# Mutating a minibinder against a mucin-16-like protein

The target is a mucin-16-like protein from Hemiscylliidae, possibly a single domain of it.

Target sequence: MSQDHETANRSLFAEISLSITPVVTTTQTPNVADKPIEFNVTFIITNLMFTQSLQDSSSLLHNSTSDIISKQLTALFNKSEINETFLHCQVISFSVANVANTSVYSLCKFRNDSTQDVDRVTVYHEFRDNTNNISTLGIYSLDNNSLYVNGYHETTPLP

Starting binder sequence: NNIEKLLKEMEEFFKEFAELMKENKGDPKAAKQILKAFAMNFKIMLPILIKLMAEEIEEKKSSSQ

Predicted structure:
Amino acid sequence: MSQDHETANRSLFAEISLSITPVVTTTQTPNVADKPIEFNVTFIITNLMFTQSLQDSSSLLHNSTSDIISKQLTALFNKSEINETFLHCQVISFSVANVANTSVYSLCKFRNDSTQDVDRVTVYHEFRDNTNNISTLGIYSLDNNSLYVNGYHETTPLP
Amino acid sequence: NNIEKLLKEMEEFFKEFAELMKENKGDPKAAKQILKAFAMNFKIMLPILIKLMAEEIEEKKSSSQ
């Protein structure tokens, strides 16, 4: 019985790791040091027209736009005060906002480092501070009252 | 064929833009916003098309050798 296929096992390990959800009390605590902390980061881009192609995750426009924004988000946090724990951001999806503006749903990951507590308020503030008060992200213009980090939101104060 | 796919996606984009402009022709503020967003979408699409065309040229060179 030789079911040990090295090459297939590497591919299966990746797939099995994604699909396995055992209910095991002694192993239900993932290795805290290895599992990243994830934040849902959502915002509205006011100079990007939402289209059916952006909604379609198989389209060239969706994938190209997602890559551009993911790189801009990653660059944002790499220059932030929390860059030592930052891993990367990935755009997950686009949706329509306000007539034809584009809402971006992204996932940003940080190392689980108990010596530096990164929480949604800290992530929100670093996003704000590295986007000129939530006004620009690279070539994109942002709705400055549209940022949410794991549901956390601050109303932009009026002068 | 990624060039054809992108051109079809651009065609759909232009149709959606035309509909938005028609729906908002009586609102100059909305029309200006839609036009700015259209220009940005096009600015993103053009480098993608250029990249795909460059890749097609390289593939044809490799096939002809």
């Amino acid at each position: 019985m030789s079911q040990d296929h090295e090459t297939a096992n590497r591919s299966l390990f990746a797939e099995i790791s994604l699909s396995i959800t055992p209910v095991v009390t002694t192993t239900q605590t993932p290795n805290v040091a290895d599992k990243p902390i994830e934040f849902n980061v959502t915002f509205i881009i006011t100079n990007l027209m939402f289209t059916q192609s952006l909604q379609d995750s198989s389209s060239l426009l969706h994938n190209s736009t997602s890559d551009i924004i993911s790189k801009q988000l990653t660059a944002l946090f790499n220059k932030s005060e929390i860059n030592e724990t930052f891993l990367h951001c990935q755009v997950i999806s686009f949706s329509v906002a306000n007539v034809a503006n584009t809402s971006v749903y992204s996932l940003c990951k940080f190392r689980n480092d108990s010596t530096q507590d990164v929480d949604r308020v800290t992530v929100y503030h670093e996003f704000r501070d590295n986007t000129n008060n939530i006004s620009t992200l690279g070539i994109y213009s942002l709705d400055n009252n549209s940022l949410y980090v794991n549901g956390y939101h601050e109303t932009t104060p009026l002068p | 064929n990624n060039i054809e796919k992108l051109l079809k996606e651009m065609e759909e984009f232009f149709k959606e833009f035309a509909e938005l402009m028609k729906e908002n022709k009586g609102d100059p503020k909305a029309a200006k916003q839609i036009l700015k967003a259209f220009a940005m979408n096009f600015k993103i699409m053009l480098p993608i098309l250029i990249k795909l065309m460059a890749e097609e040229i390289e593939e044809k060179k490799s096939s002809s050798q």

Every structure and binding outcome described here is a computational prediction, not a measurement.

## Position 9 and other sites on the binding face

The first variant changes binder E to I at position 9 and I to V at position 48. E9, on helix 1, lies against target S59, L60 and L61 and hydrogen-bonds to the backbone of both leucines; I48, on helix 2, touches target S64. Relative to the starting design, our current lead, these mutations make the predicted interaction much weaker. No reliable complex emerges, possibly because isoleucine's side chain cannot accept backbone hydrogen bonds.

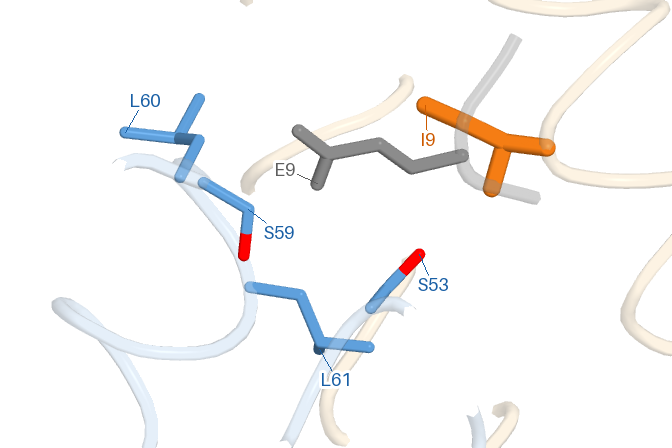
E to I at binder position 9 near target S53, S59, L60 and L61, with the old side chain gray, the new one orange and target residues blue. Dashes in these pictures mark polar contacts in a single prediction; some don't hold up in repeat predictions, and the text doesn't count them.

Next come E to K at position 9 and L to D at position 20, where the helix 1 leucine rests on target M49 and A100. With this pair, predicted binding gets much worse, and the placement is uncertain. Lysine cannot accept hydrogen bonds as glutamate does, and aspartate brings charge to a nonpolar contact; either could be responsible.

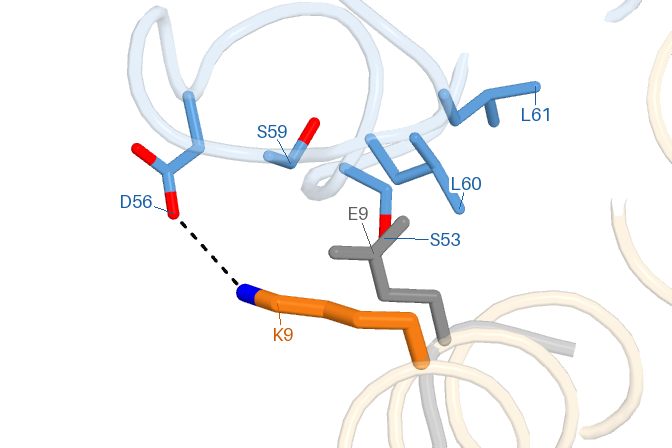
E to K at position 9, with target S53, D56, S59, L60 and L61.

E to K at position 9 is now paired with A to G at position 37, whose helix 2 methyl group nestles against target N47, L48 and M49. In simulations, this variant is predicted to bind less favorably than the current lead and finds no dependable pose. Besides the charge reversal, glycine removes a packing group and may loosen the helix.

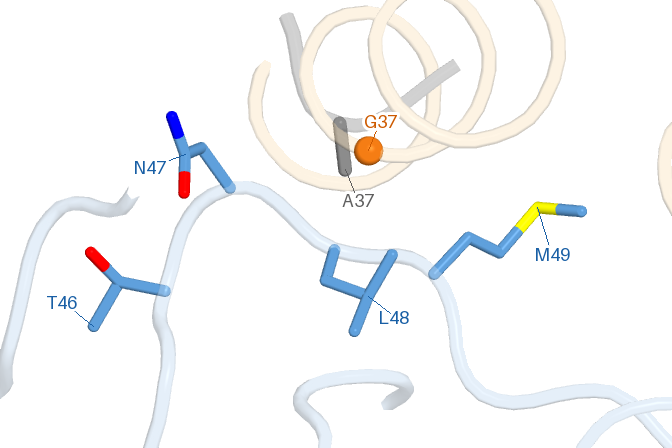
A to G at position 37, with target T46, N47, L48 and M49.

## The helix 2 face and its surroundings

The next mutations are M to T at position 40 and I to W at position 44. M40 reaches target N47, I139 and Y140, and I44 also leans on that tyrosine. Following these changes, the binder is predicted to bind more weakly. Its pose is unresolved, but threonine may be too short for this patch, or tryptophan too bulky.

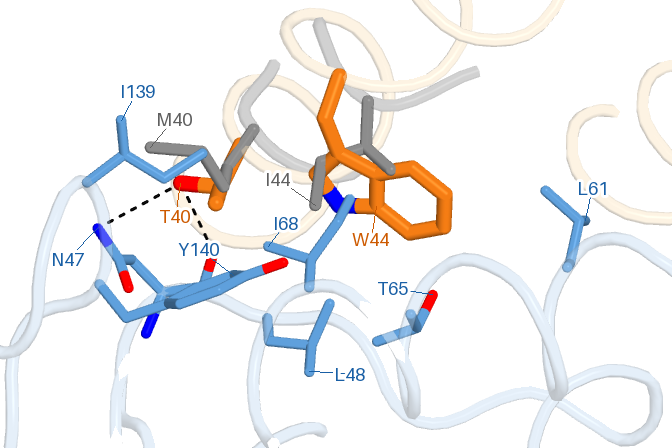
M to T at position 40 and I to W at position 44, with target N47, L48, L61, T65, I68, I139 and Y140.

Another variant takes E to Q at position 16 and A to W at position 37. E16, on helix 1, contacts target T51 and Q52 and hydrogen-bonds to the latter's backbone, while A37 faces target residues 47–49. This binder is a much weaker predicted hit than the current lead. Without a trustworthy pose, we can only suspect that tryptophan overfills the alanine's space or that the lost charge matters.

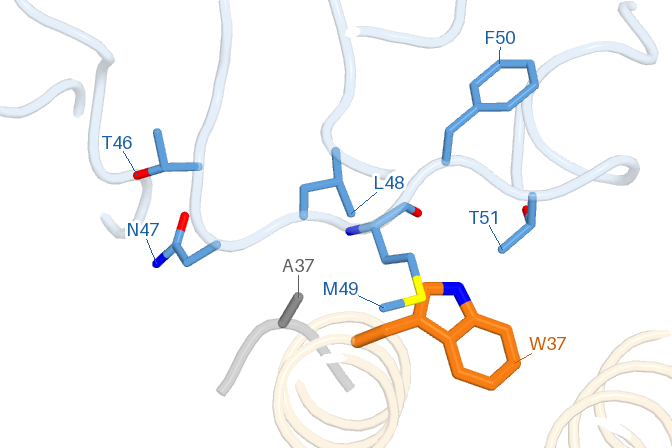
A to W at position 37, with target T46, N47, L48, M49, F50 and T51.

Now consider K to R at position 36 and K to S at position 43. K36 only grazes target N47, and K43 has no lasting target contact. Relative to the current lead, the pair makes the modelled interaction stronger. R36 brushes target N47 and S141, while S43 stays out of contact, which does little to explain the gain. Both mutations are carried forward.

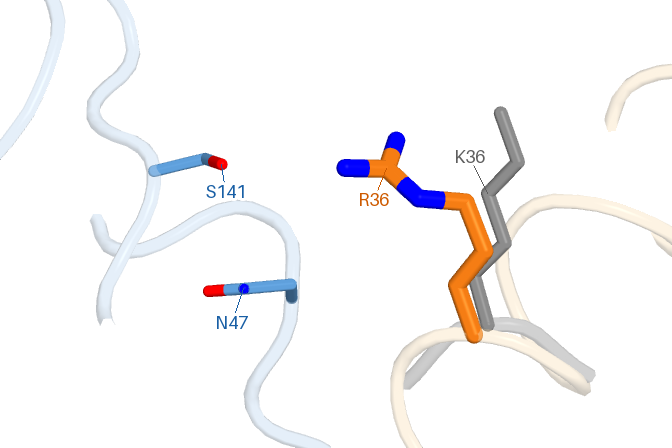
K to R at position 36, with target N47 and S141.

On this new lead, we examine E to Q at position 12 and Q to R at position 33. E12 hydrogen-bonds to target S53, and Q33 skims target T46, A100 and N101. Here, predicted binding gets better. Q12 now touches and hydrogen-bonds to target Q52, while R33 lies against target V99 and hydrogen-bonds to N101. Arginine's reach may suit this loop, although either mutation could supply the gain. Both join the lead.

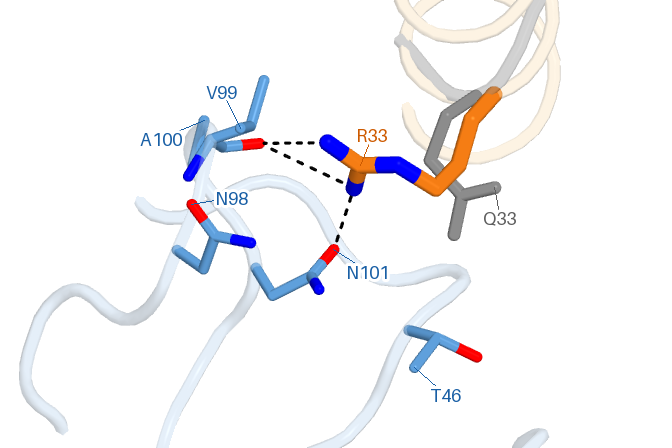
Q to R at position 33, with target T46, N98, V99, A100 and N101.

The following variant has I to T at position 34 and N to G at position 41. I34 makes glancing contact with target V99; N41 sits against target M49 and hydrogen-bonds to its backbone. In simulations, the variant is predicted to bind far less favorably than the current lead, with no well-defined complex. Glycine cannot make that side-chain bond, and both substitutions could destabilize helix 2.

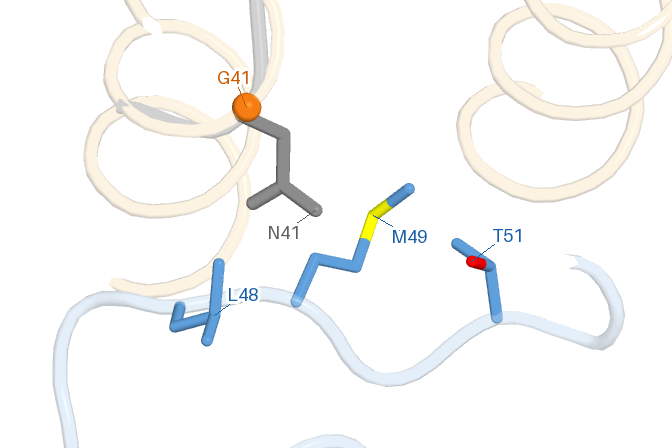
N to G at position 41, with target L48, M49 and T51.

## Helix 1 along the target's 49–61 stretch

We return to helix 1 with E to D at position 9 and F to A at position 13. E9 holds the backbone of target L60 and L61, and F13 covers target M49 and T51. Following these mutations, the binder is expected to bind much more weakly. D9 keeps the bond to target L60 and gains one to S53, but loses L61; A13 hardly reaches its partners. Binder F38 picks up target M49, while binder K5 and L6 lose their contacts. The shorter side chains appear unable to keep the helix seated.

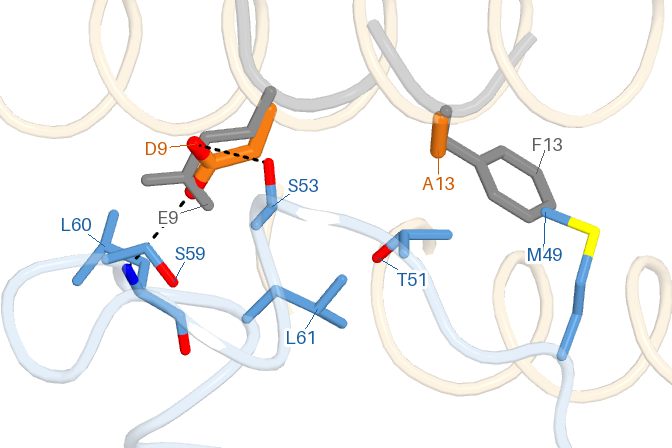
E to D at position 9 and F to A at position 13, with target M49, T51, S53, S59, L60 and L61.

Next are K to Q at position 5 and L to F at position 6. K5 hydrogen-bonds to the backbone of target S58 and touches L60, while L6 meets target L61. The resulting binder is a much weaker predicted hit than the current lead. Q5 retains target L60 but drops the hydrogen bond. F6 touches both target leucines, yet binder E9 no longer packs against target L61, and binder Q12 loses its packing with target Q52. The larger ring may displace its neighbors.

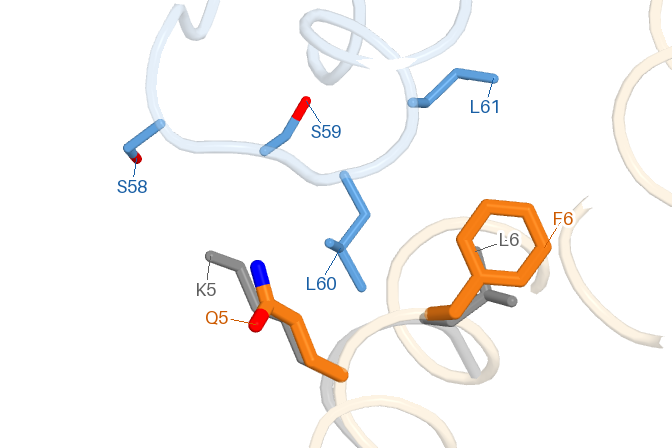
K to Q at position 5 and L to F at position 6, with target S58, S59, L60 and L61.

K to Q at position 5 is then combined with F to L at position 13, the ring spanning target M49 and T51. Relative to the current lead, this makes the predicted interaction weaker. Q5 keeps lysine's contacts this time, but L13 reaches only target M49. Binder M40 and I44 gain contacts, while binder L6 and E9 lose packing with target L61, and E16 with target Q52. As with alanine, a smaller residue at position 13 may let helix 1 shift.

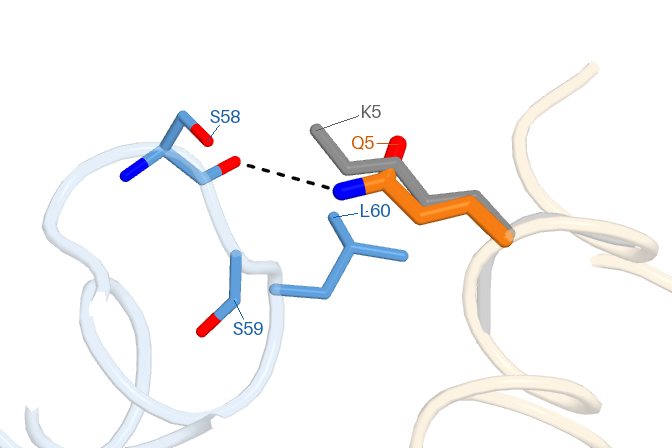
K to Q at position 5, with target S58, S59 and L60.

Another variant changes E to H at position 9 and I to Q at position 48, replacing the contacts with target residues 59–61 and S64, respectively. With these mutations, modelled binding gets much worse. H9 touches target S59 and bonds through its own backbone to S53, but the bonds to the target leucines disappear. Q48 moves to target L60, binder I44 gains target L61, and binder K5 and L6 disengage. Histidine probably cannot reproduce glutamate's hydrogen-bonding geometry.

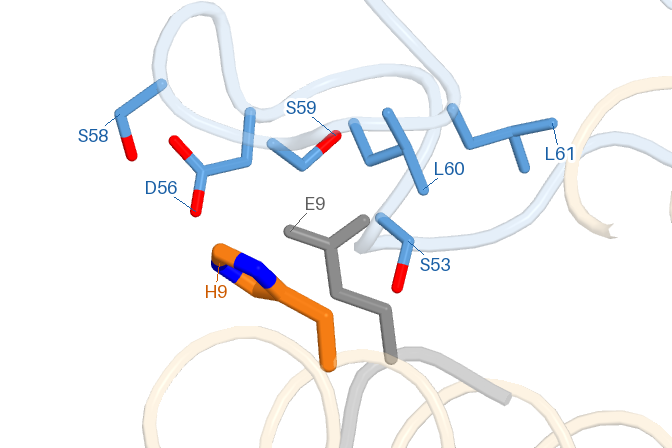
E to H at position 9, with target S53, D56, S58, S59, L60 and L61.

Now E to D at position 16 accompanies A to G at position 37, trimming the side chains that meet target T51 and Q52 and target residues 47–49. In simulations, the variant is expected to bind far less favorably than the current lead. Both new residues only skim the target, and the bond to its Q52 backbone is gone. Binder M40 and I44 gain contacts, but binder L6 and E9 lose packing with target L61. Aspartate preserves the charge, so reach seems to matter here.

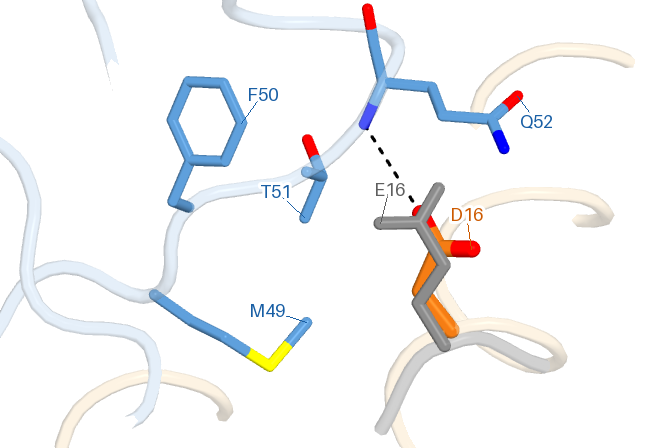
E to D at position 16, with target M49, F50, T51 and Q52.

## Contacts across both helices

The next variant makes L to P at position 20 and I to K at position 44. L20 contacts target M49 and A100, and in the current lead I44 contacts target I68 and Y140. Following these mutations, predicted binding is much weaker, and no convincing pose forms. Proline tends to break helices, and lysine would put charge against a hydrophobic patch.

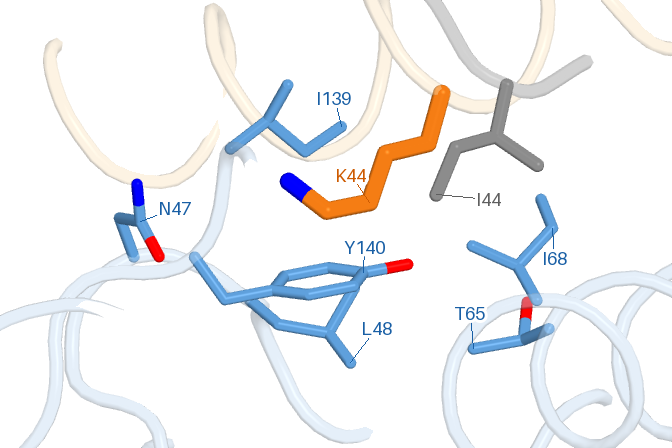
I to K at position 44, with target N47, L48, T65, I68, I139 and Y140.

E to I at position 9 returns alongside M to V at position 40, altering the contacts with target residues 59–61 and with target N47, I139 and Y140. This binder is a much weaker predicted hit than the current lead. Its placement is uncertain, but isoleucine again forfeits glutamate's hydrogen bonds, and valine, like threonine, lacks methionine's reach.

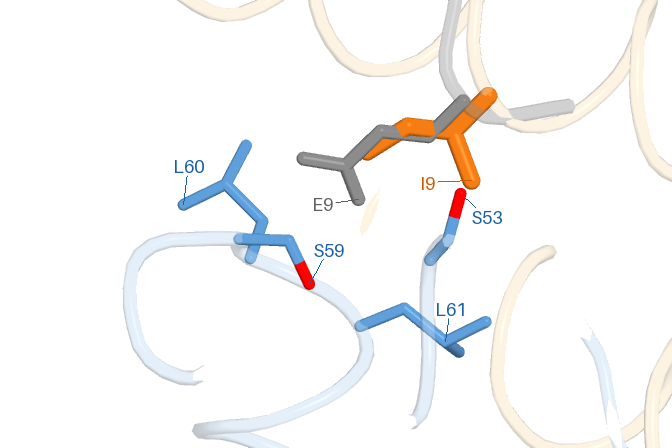
E to I at position 9, with target S53, S59, L60 and L61.

Then come E to L at position 16, the partner of target T51 and Q52, and I to V at position 44, the partner of target I68 and Y140. Relative to the current lead, they make the computed interaction much weaker. The pose is unreliable. Leucine's side chain cannot hydrogen-bond, and valine may leave a gap in the hydrophobic packing.

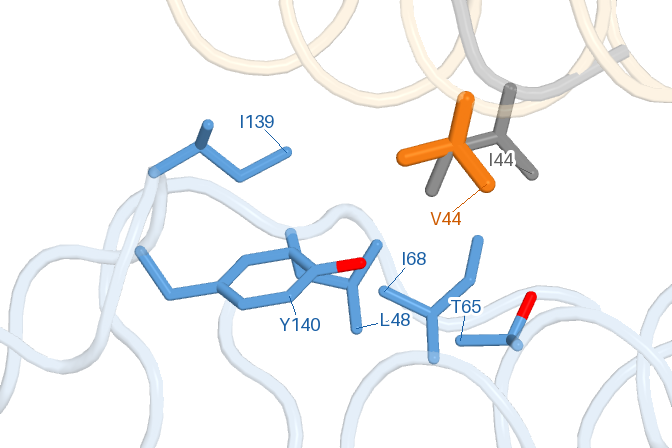
I to V at position 44, with target L48, T65, I68, I139 and Y140.

E to D at position 16 is next paired with A to I at position 37, at the contacts with target T51 and Q52 and target residues 47–49. For this pair, predicted binding gets much worse, with no settled complex. Aspartate may again fall short, and isoleucine may crowd the loop. Together with glycine and tryptophan, this suggests a close fit around alanine.

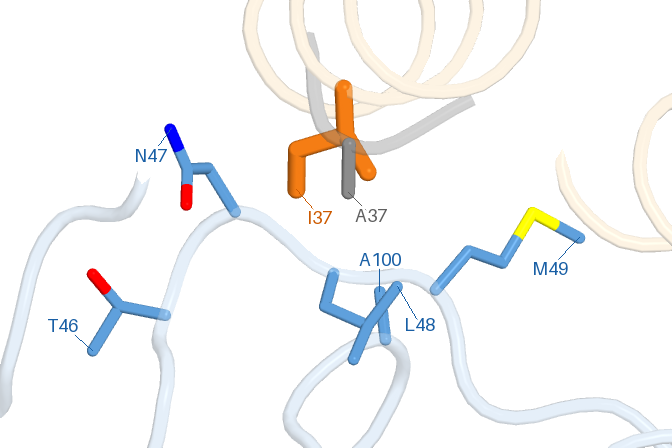
A to I at position 37, with target T46, N47, L48, M49 and A100.

## Around target L60

Here the mutations are I to V at position 3, which makes no steady target contact, and I to L at position 48, which touches target S64. In simulations, this variant is predicted to bind more favorably than the current lead. V3 stays clear of the target, while binder L48 keeps target S64 and adds L60. Binder E16 gains a hydrogen bond to target T51, although binder Q12 loses its packing with target Q52. Leucine's different branching may improve the nonpolar fit, but its effect is not isolated. Both mutations are carried forward.

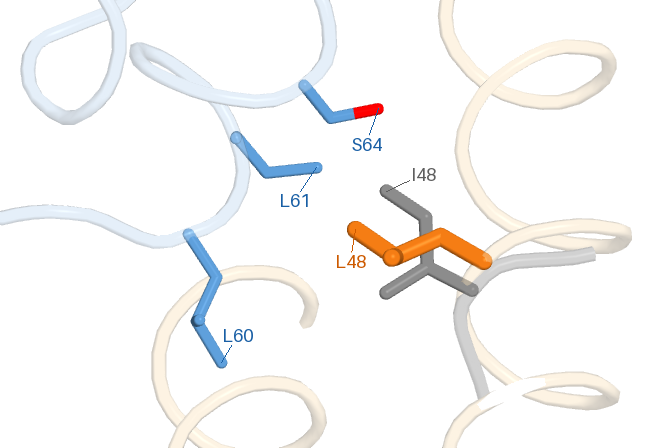
I to L at position 48, with target L60, L61 and S64.

K to Q at position 5, beside target S58 and L60, is now combined with K to R at position 61, which has no persistent target contact. Following these changes, the binder is predicted to bind about as strongly as before, so the lead stands. Q5 touches target L60 without bonding to S58, R61 remains out of contact, and binder R33 loses a hydrogen bond to the target V99 backbone. Glutamine thus seems tolerable at position 5, pointing to the mutations at positions 6 and 13 as likelier causes of the earlier losses.

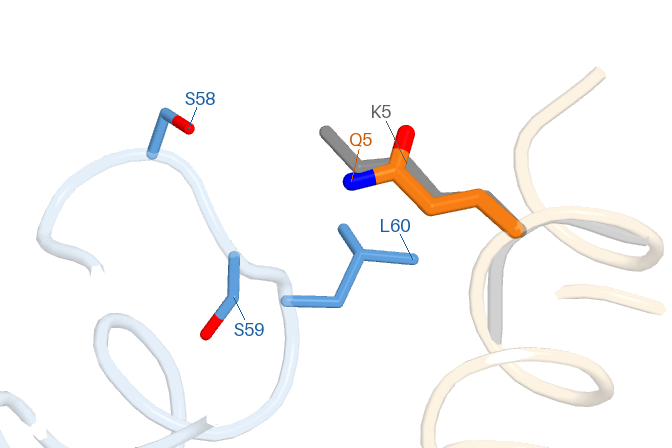
K to Q at position 5, with target S58, S59 and L60.

## What this target wants

The best design carries I to V at position 3, E to Q at 12, Q to R at 33, K to R at 36, K to S at 43 and I to L at 48. It has a confidently modelled interface and is predicted to bind far better than the starting design.

Final binder sequence: NNVEKLLKEMEQFFKEFAELMKENKGDPKAAKRILRAFAMNFSIMLPLLIKLMAEEIEEKKSSSQ

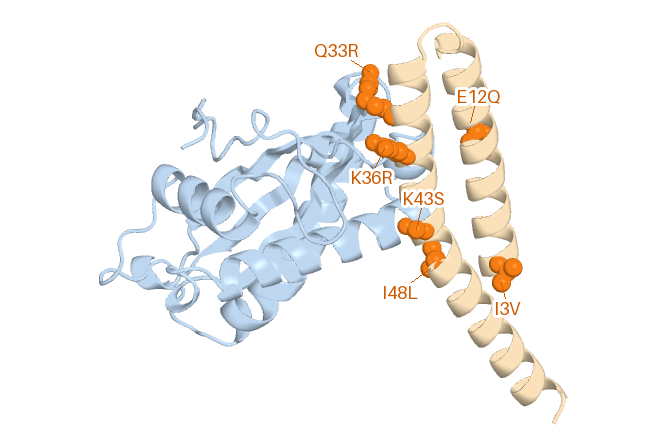
The final complex, with the target pale blue, the binder pale orange and side chains that differ from the start as orange spheres.

The predictions favor polar side chains that reach the target's backbone: binder E9 for target L60 and L61, E16 for target Q52, and N41 for target M49. Around these, they favor well-fitted nonpolar residues. Binder F13, F17 and L20 gather on target M49, and small A37 fits against target residues 47–49. Binder M40 reaches target I139 and Y140, I44 meets target I68 and Y140, and binder L6, M45 and L48 cover target L60 and L61 between them.

The predicted gains come with changes at the edges, including arginine near the target's V99 loop and leucine beside its L60. All mutations were tested in pairs, so individual contributions remain inferences. The models argue against shortening or replacing the glutamates at binder positions 9 and 16, shrinking F13 or M40, enlarging L6, resizing A37 or I44, placing charge on the hydrophobic contacts, and putting glycine or proline into the binding helices.